# Reshaping a nanobody against riboflavin kinase

The target was riboflavin kinase from Candida glabrata: MTVRDVDVPIPEQPGAPYPIVTKCCDIVCGFGRGSSELGIPTANVPVDQLPEVVNKLELGVYFGYAKVTPVAHDLEQVEREDGRVVSYNYGSHLEEDNGDLEVLPVVLSVGKNPFYHNDFKTVEIHILHDFKSTFYGAKIKFNILGYVRPELDYTSKEALIEDIKTDIEISKQVLDTEPYRAHMAELLK

The starting nanobody, numbered sequentially rather than by an antibody scheme: EVQLVESGGGVVQPGGSLRLSCAASGFTGGFYEESWVRQAPGKGPEWVSSIRGDDGTTLYADSVKGRFTISRDNSKNTLYLQMNSLRPEDTALYYCAKERLTRHGIITYSSQGTLVTVSS

Folding the sequences together gives this model.
């Protein structure tokens, strides 16, 4: 499957089950050959820290807003399942004057990671913002405001990259409408 | 869940032929890449052949070109390796590997392997 032929209508305002608003969740590193191998920076959130309704969501691409908060903690090195060592800086390099701490638009995906031969859902969040550093160990509070499309399989990287660009464009356009933008306030509480 | 089951291995005389199959279950979409890999006794894995998901391009290791043919039947979700003019050095455990490409990255699946023995 390499063709985006799904036309999912997006309502003028969030409707059930949206908004789904989270508490502050941990930002953790992803699994082995994840989206970072494709050059797409994402933040992973443990699904057990999310509302139960997330377990009922279809696999696919969603949009919303997020806010990242640094945590006071010593830096540490964490070994991934693939043997790579990842630095956890707990958001100590986030820069307020770069807008890193603002409420920011996100595209997020709900998927499965069969790498461990289990069917746990994963939630990966692509914050639509140019961070200067990683921030594993920081906290993220986010909402899920709508659904873009189901999960798709691709036979080429070019087709995947094109769909990611489309996901971002759709999400930005919808989030920049008043009914959706109003939900940024949920992340300031 | 995605599972790969291969078949078609066995004992064959030099010059003979075998056809290996690798059926996938738990997934009916298109794979990004499908491959055959072999491992001879006491050696590391050796890539044999691949077929690309985007355009169906086939690739072969030099050691098997002209003798082996990779193909797939999408209606049966099955990958094949036709092995002709077999030689004793083709003796190995043969397994298939298939990759899915999603927004979450590349996910690789491998079969357990089927033994091919070429001897008189």

All structures and binding outcomes described here were computed, and none was measured.

## Nanobody positions 32 and 101–107

The first mutant combined L101V, G105F and I107M, and was predicted to bind far more weakly than the starting design, which remained the incumbent. The nanobody's L101 had nestled against target residues L38, Y154, K157 and L160, while its I107 rested on the target's P114. A shorter valine or a bulky ring replacing glycine may have spoiled that fit, but the mutant could not be placed reliably enough to tell.

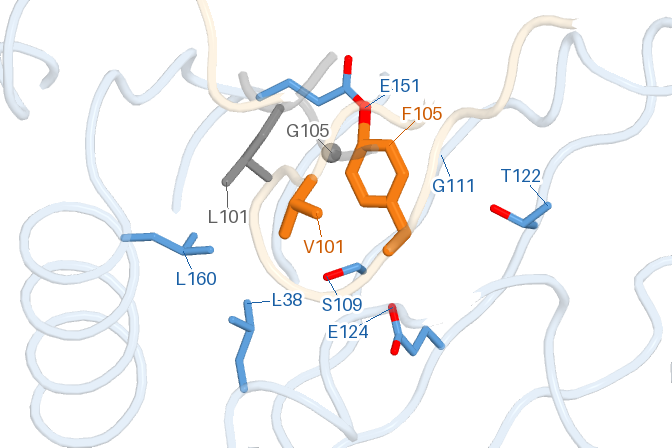
G105F and L101V near target residues L38, S109 and L160, with the old binder overlaid on the new pose, old side chains in gray, new ones in orange and target residues in blue. The close-ups each come from a single predicted structure, whose polar contacts are dashed; the description keeps to bonds found in a majority of the models.

With L101H, R103S and I106E, predicted binding was sharply reduced, and the set was dropped. The nanobody's R103 had formed a salt bridge with target D167, and its I106 had lain against target R33. No dependable complex emerged, though giving up that bridge while making hydrophobic positions polar was plausibly costly.

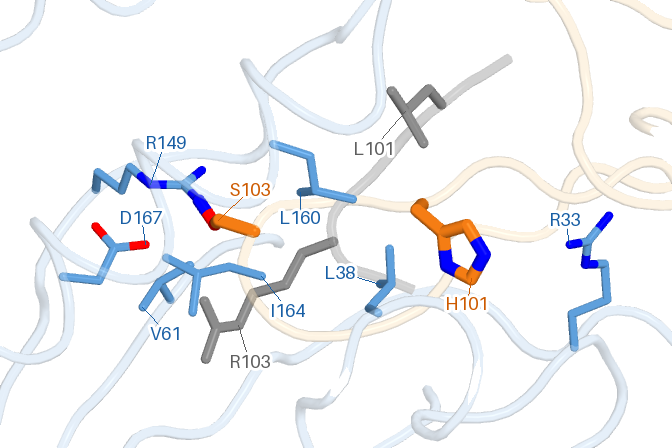
R103S and L101H with target residues L38, R149, L160, I164 and D167.

Pairing Y32L with I107E also gave a mutant predicted to bind much worse, leaving the incumbent in place. The tyrosine had covered target residues T155, S156 and K157. The new arrangement was uncertain, so the loss of that ring and the arrival of a charge near target P114 both remained possible causes.

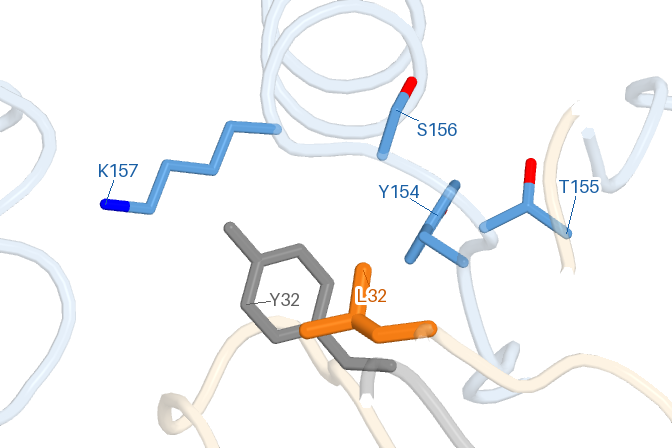
Y32L beside target residues Y154 to K157.

G105N and I106W together left predicted binding about the same and were not kept. The asparagine only grazed the target. The tryptophan preserved a backbone hydrogen bond with target R33 and reached further, to G34, S35, E37, L38, K157 and L160. Covering more surface was evidently no guarantee of a gain.

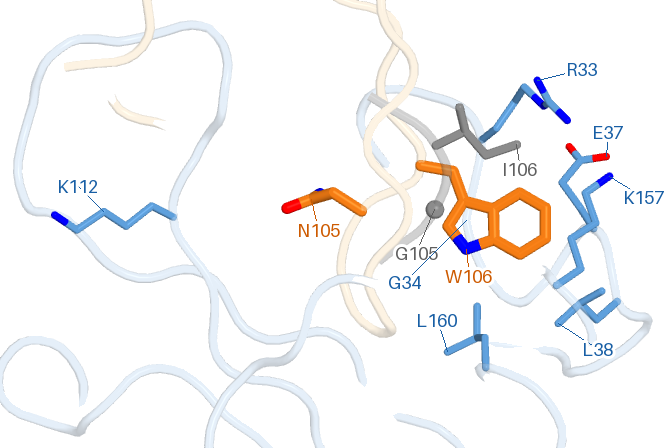
I106W and G105N among target residues R33, G34, E37, L38 and K112.

## The target's strands around S109

The single substitution H104R was predicted to bind more tightly, and this mutant became the incumbent. Histidine had hydrogen-bonded to the target's S109 and T122. Arginine gave up those bonds but stayed against target S109, G111 and E124, adding a salt bridge with E151 and hydrogen bonds to the backbones of K112 and S35. Its length and positive charge probably suited this acidic neighborhood.

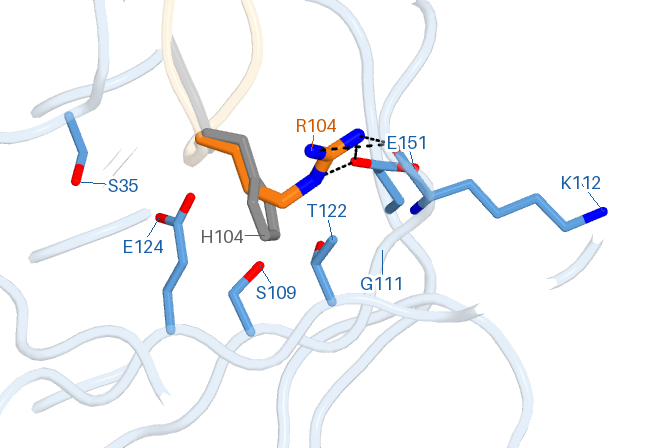
H104R with target residues S35, S109, K112, E124 and E151.

Next came D54S, R103W and R104Q, which improved predicted binding again and were all carried forward. The nanobody's R103 had paired with target D167, but also sat near the like charge of target R149. Tryptophan still engaged D167, now through a hydrogen bond, and settled among hydrophobic target residues including V61, V107 and I164. An indole, a large nonpolar ring system with a hydrogen-bond donor, seemed well matched to such a pocket.

Glutamine at 104 traded the salt bridge for hydrogen bonds to the side chains and backbones of target S109 and T122. Serine at 54 made little contact, but removed a negative charge near target E158. Any of the three could have contributed.

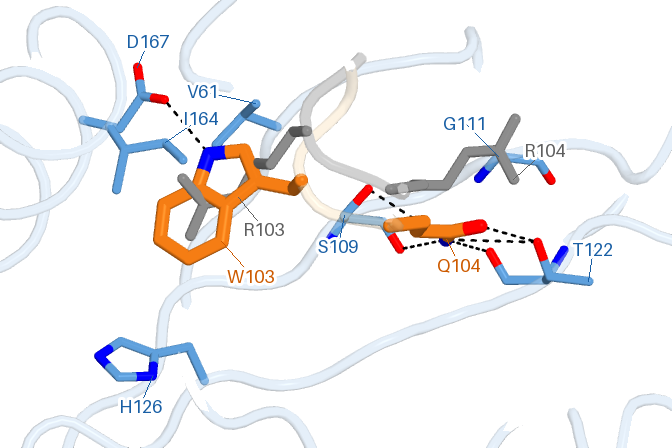
R103W and R104Q amid target residues V61, S109, T122, H126, I164 and D167.

## The target's D153–K157 stretch

Y32F alone made no appreciable difference to predicted binding, so the incumbent stood. Phenylalanine leaned on target S156 and K157 as tyrosine had, and gained a backbone hydrogen bond with Y154. The tyrosine hydroxyl appeared dispensable.

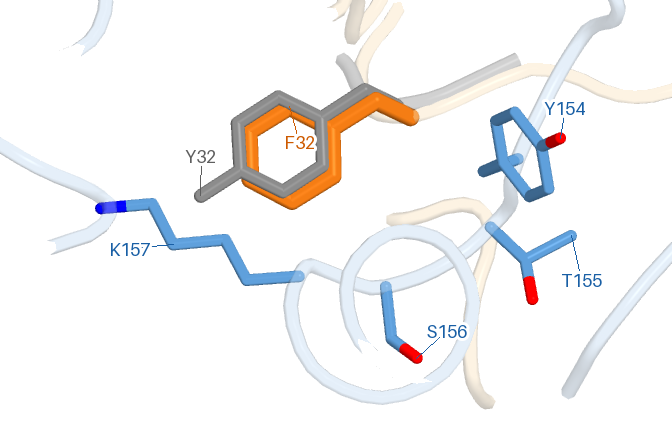
Y32F alongside target residues Y154, T155, S156 and K157.

When Y32F was joined by G29R and G30K, the mutant was predicted to bind better and took over as incumbent. Both glycines had merely brushed target D153. Now R29 formed a salt bridge with it, K30 lay against target T155, and F32 touched T155 and K157. Elsewhere, the nanobody's L101 gained a backbone hydrogen bond with target Y154, while its T28 lost its bonds to D153. Since Y32F alone had been neutral, the glycine replacements probably mattered, although their separate roles were unresolved.

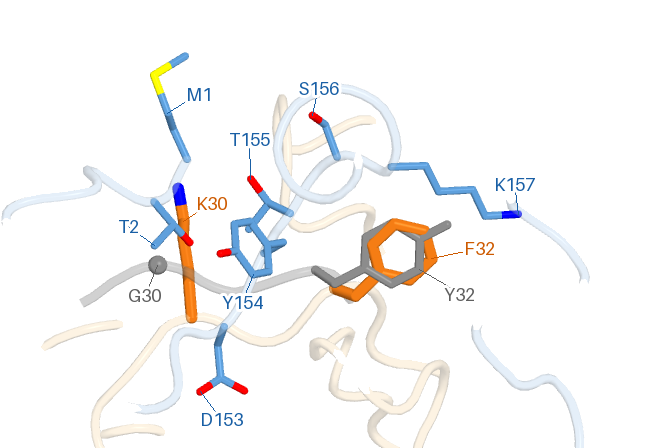
Y32F and G30K with the target segment from D153 to K157.

Predicted binding was essentially unchanged by R52S with I107T, and the pair was set aside. Neither arginine nor serine at nanobody position 52 held a lasting contact with the target. Threonine at 107 sat on target P114 just as isoleucine had, suggesting that a smaller branched side chain sufficed there.

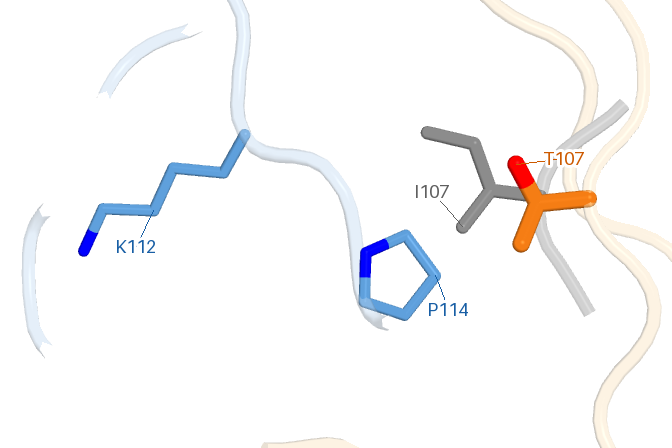
I107T near target residues K112 and P114.

## Nanobody position 103 and its neighbors

A mutant carrying R29K, T102W and G105Y was predicted to bind far worse and was discarded. In the incumbent, R29 had paired with target D153, while T102 and G105 had only skimmed the surface. The mutant had no trustworthy binding geometry. Large rings may have crowded the loop, which would fit the earlier result involving G105F, but neither ring was tested alone.

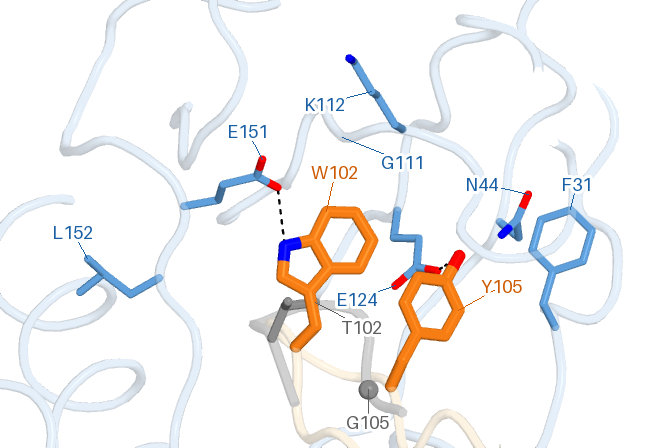
T102W and G105Y with target residues F31, N44, K112, E124 and E151.

The combination of F32V, R100H and W103Y greatly reduced predicted binding, and the incumbent stayed. These substitutions removed the ring lying on target T155 and K157, the arginine bridging to target E151 and D153, and the tryptophan filling the pocket. With no reliable model of the new complex, the damage could not be apportioned among them.

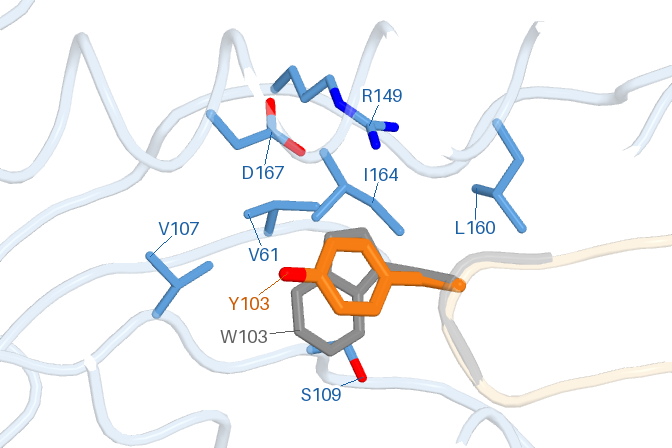
W103Y among target residues V61, V107, S109, I164 and D167.

F32Y, S54A and Q104S yielded a mutant predicted to bind more weakly, which was not retained. Serine at 104 hydrogen-bonded to target E124 but lost glutamine's network with S109 and T122. Tyrosine kept the contacts at 32, and alanine made a backbone bond with target T155. Because the two rings had earlier been interchangeable, the short serine was a reasonable suspect, though the nanobody's R29 also lost its salt bridge with target D153.

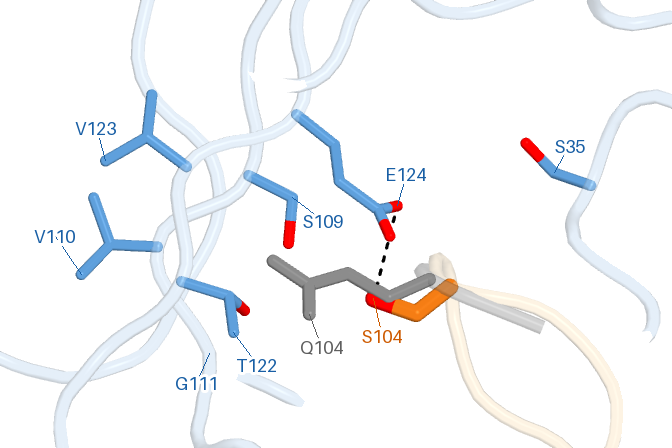
Q104S facing target residues S109, G111, T122 and E124.

## The target's loops at P114 and D153

Introducing F27R and I107T improved predicted binding, making this mutant the incumbent. The contacts did not readily explain why. Phenylalanine had touched target D153, whereas arginine found no stable partner, and threonine simply maintained the contact with target P114. The nanobody's S54 gained a backbone bond with target T155 and its T102 met target E151, but its R29 lost the salt bridge with D153.

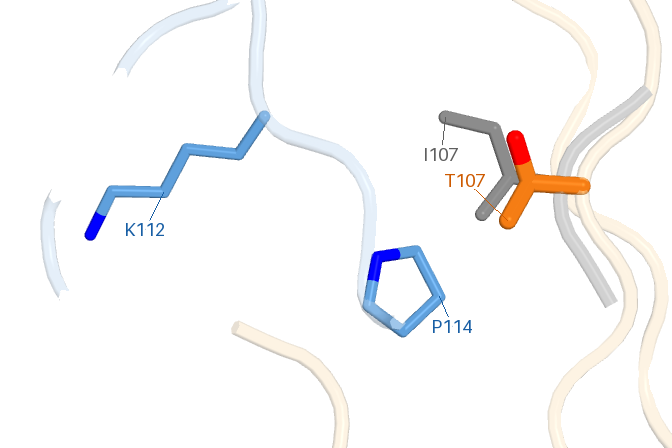
I107T beside the target's K112 and P114.

With T28R, S54V and T102L, the nanobody was predicted to bind about as well as before, and the incumbent was kept. Arginine at 28 made no persistent contact, valine exchanged the backbone bond for packing against target T155 and S156, and leucine reached target D153 as well as E151. The nanobody's R27 gained a salt bridge with D153, while its W103 lost contacts with target S35 and V107, so gains and losses may have cancelled.

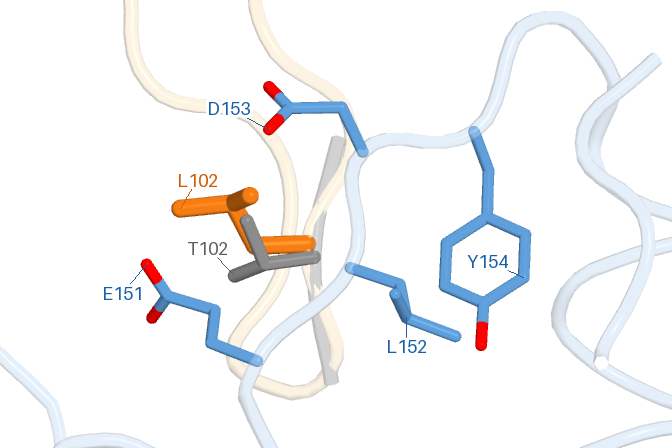
T102L next to target residues E151 to Y154.

## What this target wants from a binder

The best design overall carried F27R, G29R, G30K, Y32F, D54S, R103W, H104Q and I107T. It was predicted to bind far more tightly than the starting nanobody, with a confidently modelled interface.

Its sequence was: EVQLVESGGGVVQPGGSLRLSCAASGRTRKFFEESWVRQAPGKGPEWVSSIRGSDGTTLYADSVKGRFTISRDNSKNTLYLQMNSLRPEDTALYYCAKERLTWQGITTYSSQGTLVTVSS

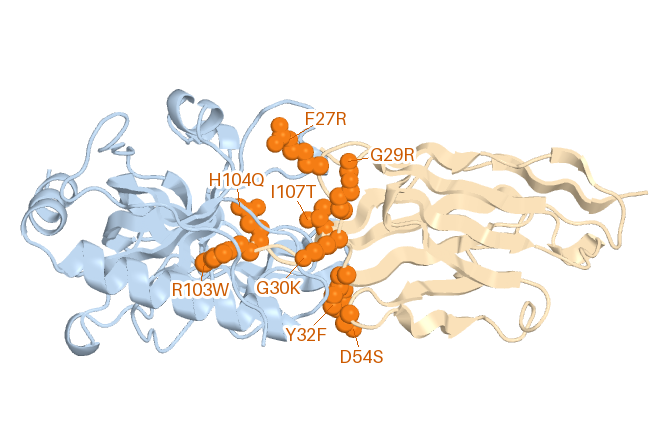
The whole final complex, with the target in pale blue, the binder in pale orange and side chains that differ from the start as orange spheres.

The predictions favored an interface built around nanobody positions 99–104. E99 and R100 supplied complementary charges, the first for target R33 and the second for target E151 and D153. Leucine at 101 fitted against target Y154 and L160, and tryptophan at 103 filled the hydrophobic pocket while bonding to target D167. Position 104 seemed to suit a long polar side chain, with glutamine reaching target S109 and T122.

Around that core, the favored designs had an aromatic ring at 32, a small neutral residue at 54, and isoleucine or threonine at 107 against target P114. Basic residues at 27, 29 and 30 accompanied predicted gains, even without lasting salt bridges.

The predictions disfavored combinations that replaced L101, removed the ring at 32, put an aromatic residue at 105, shortened 104 to serine or placed glutamate at 106 or 107. Each of those substitutions came with others, so these are cautions about combinations rather than rules for single positions.